# Substitutions at the interface between a nanobody and an ABC transporter

The starting design is a 124-residue nanobody (VHH) modeled against a bacterial ABC-type polar-amino-acid transporter.

Target sequence: MTTPMISAQNVHKSFGQFEVLKGIDLEVQPGEVACLLGPSGSGKSTFLRCVNHLDKATAGRLYVDGELIGYREKNGILYEISEKQAAQQRSDIGMVFQSFNLFPHRTVVENIIEAPMQVKKVPEDKARKRAMELLDEVGLAAKADNYPVQLSGGQQQRVAIARAVAMDPKLMLFDEPTSALDPELVGEVLRVMKDLAAQGMTMLVVTHEMGFAREVADKIFFMDGGVVLESGTPVEVLDNPQQPRTKEFLSSLL

Starting nanobody: EVQLLESGGGEVQPGGSLRLSCAASGFTLSENVMSWYRQAPGKQREWVSTILPSGSTRYAESVKGRFTISRDNAKNTLYLQMSSLRAEDTAVYYCAKFESSGSYTAVFGRSSYWGQGTLVTVKP

In silico complex, binder last:
């Protein structure tokens, strides 16, 4: 009855002869927080990019809120959609990268209003009002007229989160959002992410922050070698792993 | 008009229990994301627990195993059953509503509503 927010059905991705994703099957329900865990090179970030159609899946079907991503089906055959149509699909999906990807020549508030104004045609005064609300929520209202170079990495990442939320996304994707941060800055970003989770945002998170995963995740997907080897609740996967590779991975983090 | 009215706060000894209530009006509680937050003096607000329209619940690590969020849809009321209370649980507790429409949930100020709070004091 309930449509999954993410439905991945045998999703493959190859770059030339190198197959990174070797058949991903997973579901995330609306309001759920799911974390992808696994060693470097397991395909976690590639899968996230396929969800947002930044990387084009080479086989299988990937749905966001019941919509087939990147393709149109006719008579059982998938045809790639136009870049314009792909951009429209991406406008409903927020993505936060490990690198902050803020426009360095624009202020904090200007970074946040860009996409609402250009893509959703929101009038500037309305976009600025919403941006200030978001900055207040992430604790950066006083930084609205600053430039990214004037911010810590933690502050820049909170701006990136506010920018993504400004588009009113159905789904938020986080690709190692704290991995490049000094340890003292990690907590401020995780708190904003916990607030999104607490408010019911559907989230798919690539992270090694086990405390975050234990606290807010509904599902953990452990990936290795381009597949999901094990999944379940944080208790099932983090405290009672069944697969040798999962156990090995978790022991190296402790 | 959306209204949230918390009650049930008070003073309690360490190890004690309290049940907080949040009476909701102006909307159907079970169709929305409902959360408890708390704020101790001089500290930032802190997420405590959430219940989704689906009935799924989640808890901050600091309260997991000690607090239980629930709702009574017939009374349109949200609850937080607190047990094994500690001094660090002392705070003003807030009920919050976040609008949910189909698969979309409004976050960070868009269509969010907050109650006035109820004070919980756990003696040292």

Numbering is sequential along each chain and follows no antibody scheme. All structures here are generated by computer, and every effect on binding is predicted from them, not measured.

The nanobody sits over the end of a target helix, Asp195 to Gln199, and the loop that follows. Binder Ser35, Thr50 and Arg58 form hydrogen bonds to the backbone there, while Val107 and Phe108 of CDR3 lie against target Leu196 and its neighbors. Each step is compared with the reference, the best design up to that point.

## Step 1: p.Ser56Leu + p.Tyr59His

In CDR2, Ser56 has no lasting contact with the target, and Tyr59 only grazes target Glu215. What is modeled here is p.Ser56Leu + p.Tyr59His, and it appears to enhance binding.

Leu56 rests against target Asp218, His59 remains peripheral, and binder Arg58 gains a hydrogen bond to the backbone of target Val216. The added packing may help, although neither substitution is tested alone. Both enter the reference.

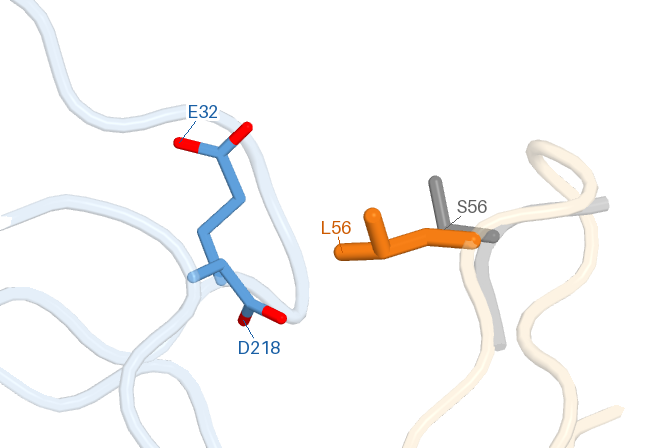
The p.Ser56Leu site, with the old side chain in gray, the new one in orange, and target Glu32 and Asp218 in blue. Dashes in these pictures mark polar contacts in a single prediction; the discussion ignores those that don't recur across predictions.

## Step 2: p.Thr105Val

Thr105 in CDR3 lies against target Gly200, and valine exchanges its hydroxyl for a methyl group. The variant's engagement with the target likely remains steady.

Val105 keeps the same contact, suggesting that shape matters more than the hydroxyl in this setting. The reference retains threonine.

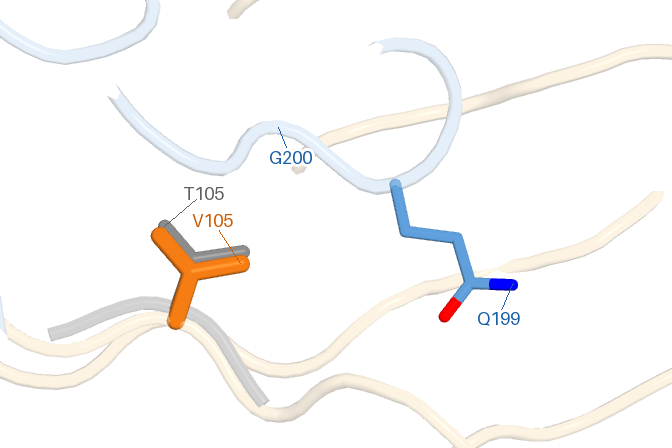
The p.Thr105Val site beside target Gln199 and Gly200.

## Step 3: p.Ser35Asp

A change is made in CDR1: aspartate replaces Ser35, which hydrogen-bonds to the backbone of target Ala198. The predicted outcome for binding is a steep decline.

The variant cannot be placed reliably on the target. The end of a helix exposes carbonyl oxygens, which would plausibly welcome a hydroxyl donor and repel a carboxylate. Ser35 stays.

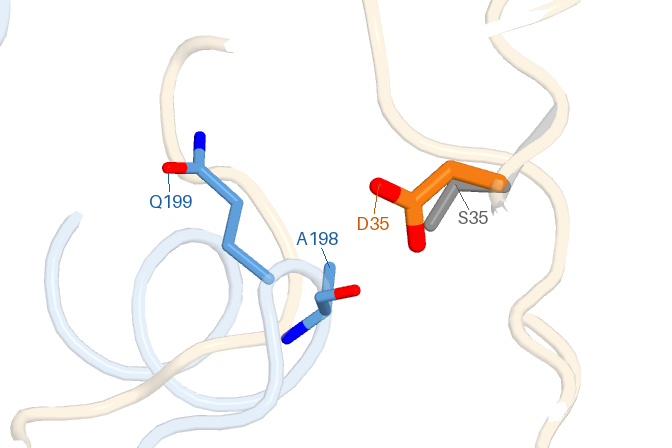
The p.Ser35Asp variant laid onto the earlier design's pose, with target Ala198 and Gln199.

## Step 4: p.Ala106Ile

Ala106 in CDR3 makes only glancing contact with target Gln199. Isoleucine is modeled in its place and appears to strengthen binding.

Ile106 leans on target Asp168, and binder Val107 gains contact with target Val165. Meanwhile, binder Thr105 and Arg110 lose their packing against target Gly200 and Asp168, respectively. The larger, branched side chain may seat the loop more snugly, and it is carried forward.

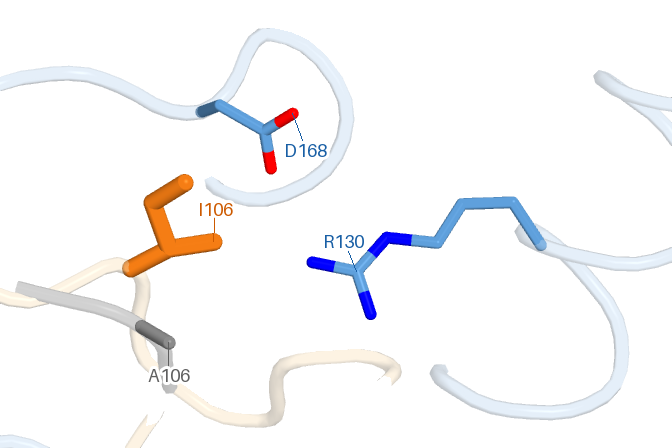
The p.Ala106Ile site with target Arg130 and Asp168.

## Step 5: p.Val33Asn

Binder Val33, in CDR1, rests on target Gly200. With asparagine in this position, engagement with the target likely fades sharply.

Asn33 merely brushes target Gln199 and Gly200, and binder Ile106 loses its contact with target Asp168. A compact nonpolar group probably covers the glycine better than an amide that needs hydrogen-bond partners. The reference is unchanged.

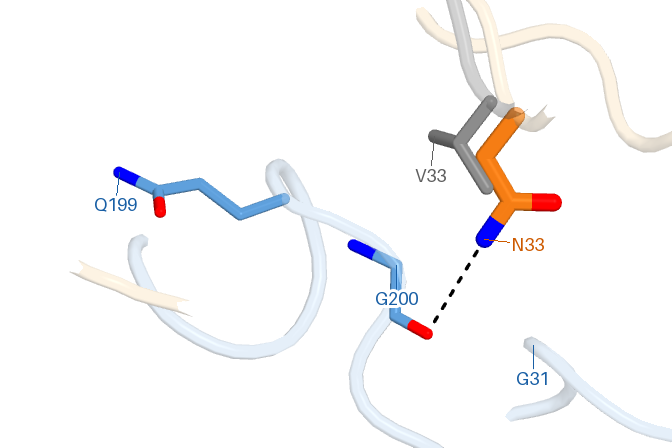
The p.Val33Asn site near target Gly31, Gln199 and Gly200.

## Step 6: p.Phe98Gln

Phe98 of CDR3, which lies against target Gln199, is changed to glutamine. The computed outcome is a large drop in binding.

No dependable bound arrangement emerges. The ring may provide a broad, rigid surface for the helix end, or support CDR3 itself, in a way that a flexible polar chain cannot. Phe98 is kept.

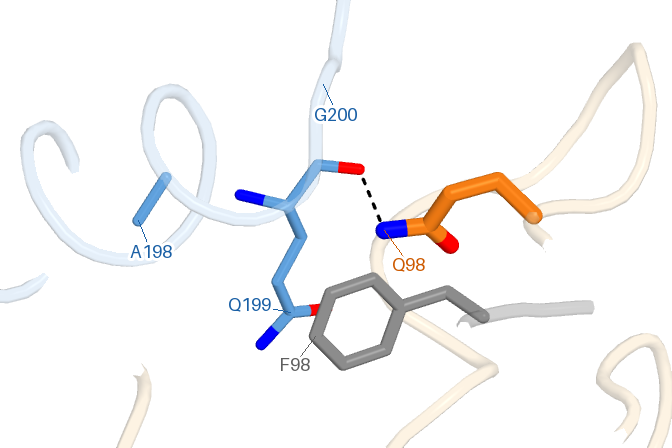
The p.Phe98Gln site with target Ala198, Gln199 and Gly200.

## Step 7: p.Gly109Ser

Gly109 in CDR3 is just within reach of target Arg130 and Gln199. The substitution modeled is to serine, and it appears to improve binding.

Ser109 only skims target Arg130, so the contacts do not explain the gain. The variant becomes the reference.

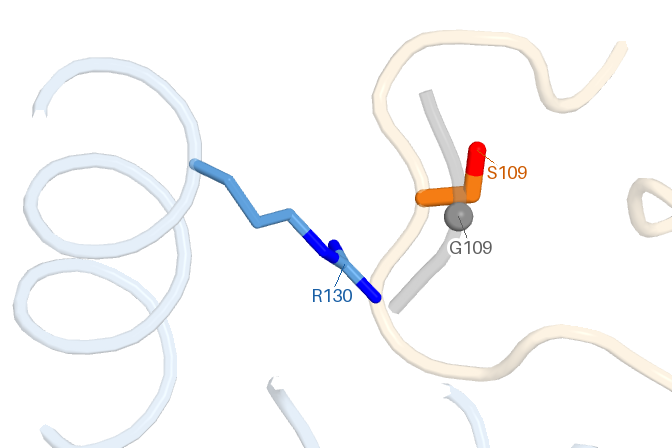
The p.Gly109Ser site beside target Arg130.

## Step 8: p.Arg58Lys + p.Thr105Asp

Arg58 in CDR2 forms a salt bridge with target Asp218 and hydrogen bonds to the backbone of target Gly31 and Ala197. In the current reference, binder Thr105 bonds to the backbone of target Gln199. With lysine and aspartate in their respective places, engagement likely falls steeply.

The model finds no trustworthy placement. Lysine keeps the charge but lacks arginine's spread of donors, and aspartate cannot donate a hydrogen bond as threonine does. Either could be responsible, and neither is adopted.

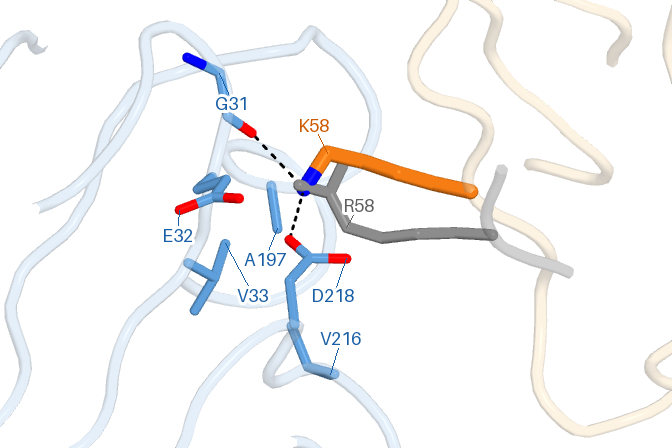
The p.Arg58Lys site, with target residues including Gly31, Ala197 and Asp218.

## Step 9: p.Phe108Lys

Binder Phe108 nestles among target Leu134, Glu137, Val192, Asp195, Leu196 and Gln199, while its backbone bonds to target Arg130 and Gln199. It is changed to lysine, and the predicted result is a severe loss of binding.

Lys108 retains only marginal contact with target Arg130 and Gln199. Binder Tyr104 loses target Pro169, binder Thr105 loses its hydrogen bond, and binder Arg110 switches its salt bridge from target Asp136 to Glu133. Despite its acidic rim, this hollow seems to need a hydrophobic occupant. Phe108 remains.

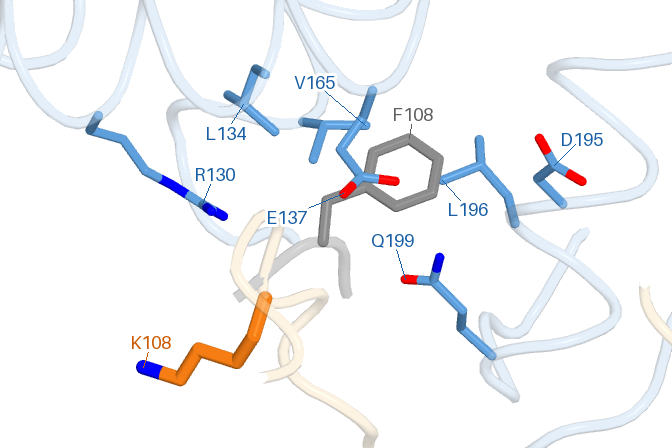
The p.Phe108Lys site, with target residues including Arg130, Leu134, Leu196 and Gln199.

## Step 10: p.Leu56Asp + p.Thr105Val

Binder Leu56 lies across target Glu32 and Asp218, and binder Thr105 bonds to the backbone of target Gln199. What is modeled is p.Leu56Asp + p.Thr105Val, and it appears to impair binding greatly.

The bound geometry is uncertain. Repulsion between Asp56 and the two target carboxylates is a reasonable suspicion, since Val105 is neutral in step 2. However, valine now removes a hydrogen bond that the earlier reference lacks, so it may contribute too. The pair is set aside.

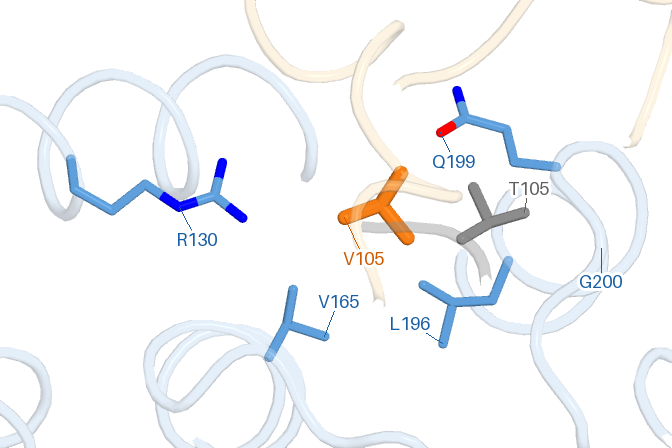
The p.Thr105Val site, with the variant laid onto the earlier design's pose, near target Leu196, Gln199 and Gly200.

## Step 11: p.Leu52His

Leu52 in CDR2 contacts target Gly31. The histidine variant's engagement with the target likely weakens.

His52 touches both Pro30 and Gly31 of the target, but wider contact need not mean a better fit. The polar, rigid ring may suit this turn less well than leucine, which is retained.

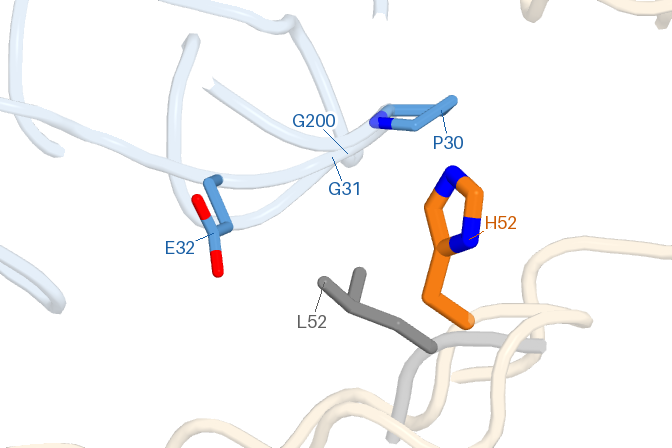
The p.Leu52His site with target Pro30, Gly31, Glu32 and Gly200.

## Step 12: p.Arg58Trp

Tryptophan replaces binder Arg58, which links target Asp218 with the backbone of target Gly31 and Ala197. The expected outcome for binding is a major decline.

No convincing complex is obtained. The bulky, uncharged indole has a single donor and probably cannot reproduce that polar network. Arg58 stays in the reference.

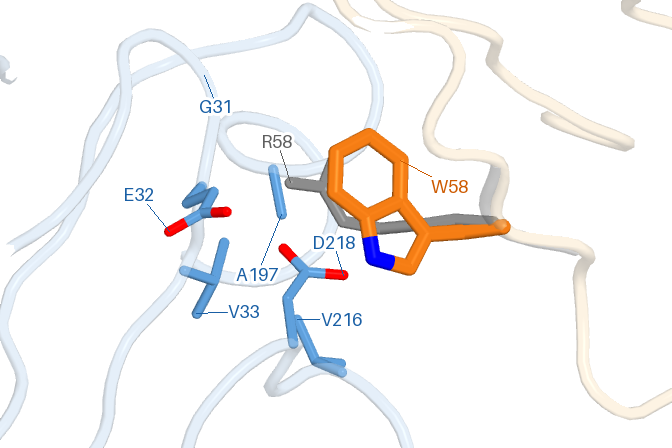
The p.Arg58Trp variant laid onto the earlier design's pose, near target Gly31, Ala197 and Asp218.

## Step 13: p.Phe108Leu

Binder Phe108 spans the hollow between the target helices bearing Leu134 and Leu196. Leucine is modeled here and appears to reduce binding.

Leu108 preserves the backbone hydrogen bonds and still meets target Leu134, Glu137 and Leu196, but loses the packing against target Val192, Asp195 and Gln199. The penalty is smaller than with lysine, suggesting that hydrophobicity supplies part of the fit and the ring's size adds to it. Phenylalanine is kept.

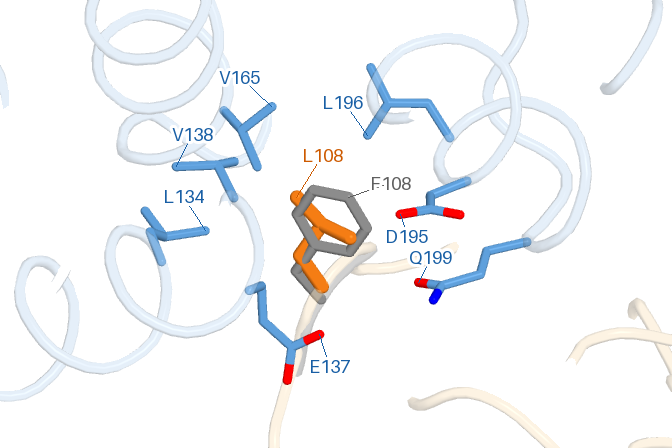
The p.Phe108Leu site, with target residues including Leu134, Glu137, Asp195 and Leu196.

## Step 14: p.Val107Thr + p.Phe108Glu

Binder Val107 sits against target Val165, Leu196, Gln199 and Met201, next to the hollow filled by binder Phe108. Both bond through their backbones to target Arg130. With threonine at 107 and glutamate at 108, engagement likely fades drastically.

The nanobody shifts, and neither new residue holds a stable contact. Binder Tyr104 and Thr105 also lose interactions. Polar groups probably fit this largely nonpolar patch poorly, though the two effects cannot be separated. The reference stands.

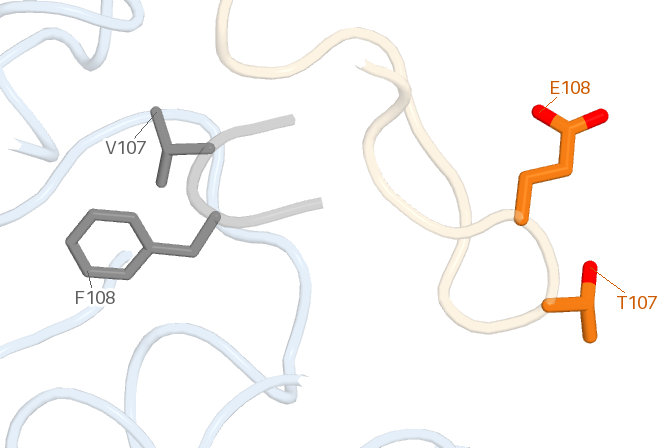
The p.Val107Thr + p.Phe108Glu sites, with the old binder laid onto the new pose and no target residue close enough to draw.

## Step 15: p.Tyr104Arg

Tyr104 of CDR3, which lies along target Pro169 and Lys170, is changed to arginine. The predicted outcome for binding is a decline.

Arg104 forms a salt bridge with target Asp92 and bonds to the backbone of target Asp168, while binder Ser103 gains a hydrogen bond to target Asp65. Yet the new charge lies near target Lys120 and Lys170, and the binder loses both the Thr105 hydrogen bond and the Arg110 salt bridge to target Asp136. These costs may outweigh the gains, and Tyr104 is retained.

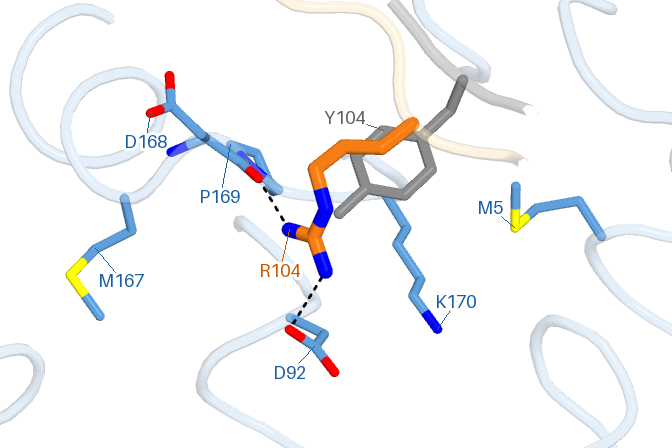
The p.Tyr104Arg site, with target residues including Asp92, Asp168, Pro169 and Lys170.

## The resulting design: p.Ser56Leu + p.Tyr59His + p.Ala106Ile + p.Gly109Ser

The best design overall is the reference established in step 7. It is predicted to bind far better than the start, and its interface is modeled with confidence.

Final nanobody: EVQLLESGGGEVQPGGSLRLSCAASGFTLSENVMSWYRQAPGKQREWVSTILPSGLTRHAESVKGRFTISRDNAKNTLYLQMSSLRAEDTAVYYCAKFESSGSYTIVFSRSSYWGQGTLVTVKP

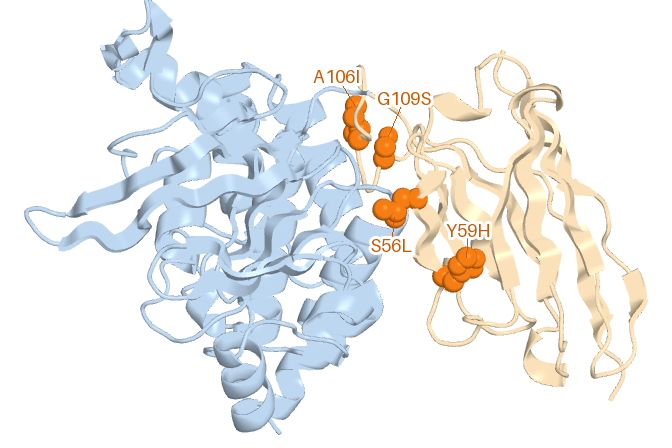
The whole final complex, with the target in pale blue, the binder in pale orange, and side chains that differ from the start as orange spheres.

## What this target asks of a binder

The predictions favor a hydrophobic CDR3 anchor around target Leu196, supplied by binder Val107 and Phe108. At 108, phenylalanine outperforms leucine, and lysine fares much worse. Around target Gln199 and Gly200, nonpolar Val33 and aromatic Phe98 in the binder are strongly preferred to the amides tried.

The exposed target backbone at Ala197 and Ala198 appears to call for hydrogen-bond donors: a small hydroxyl at binder position 35, and arginine at 58, which also pairs with target Asp218. At the edges of the interface, the models favor binder Leu52, Tyr104, Ile106 and Ser109, with Leu56 and His59 supported as a pair.

The predictions argue against putting charge into the hydrophobic anchor, placing carboxylates by the helix end or, less certainly, by target Glu32 and Asp218, and bringing positive charge near target Lys120 and Lys170.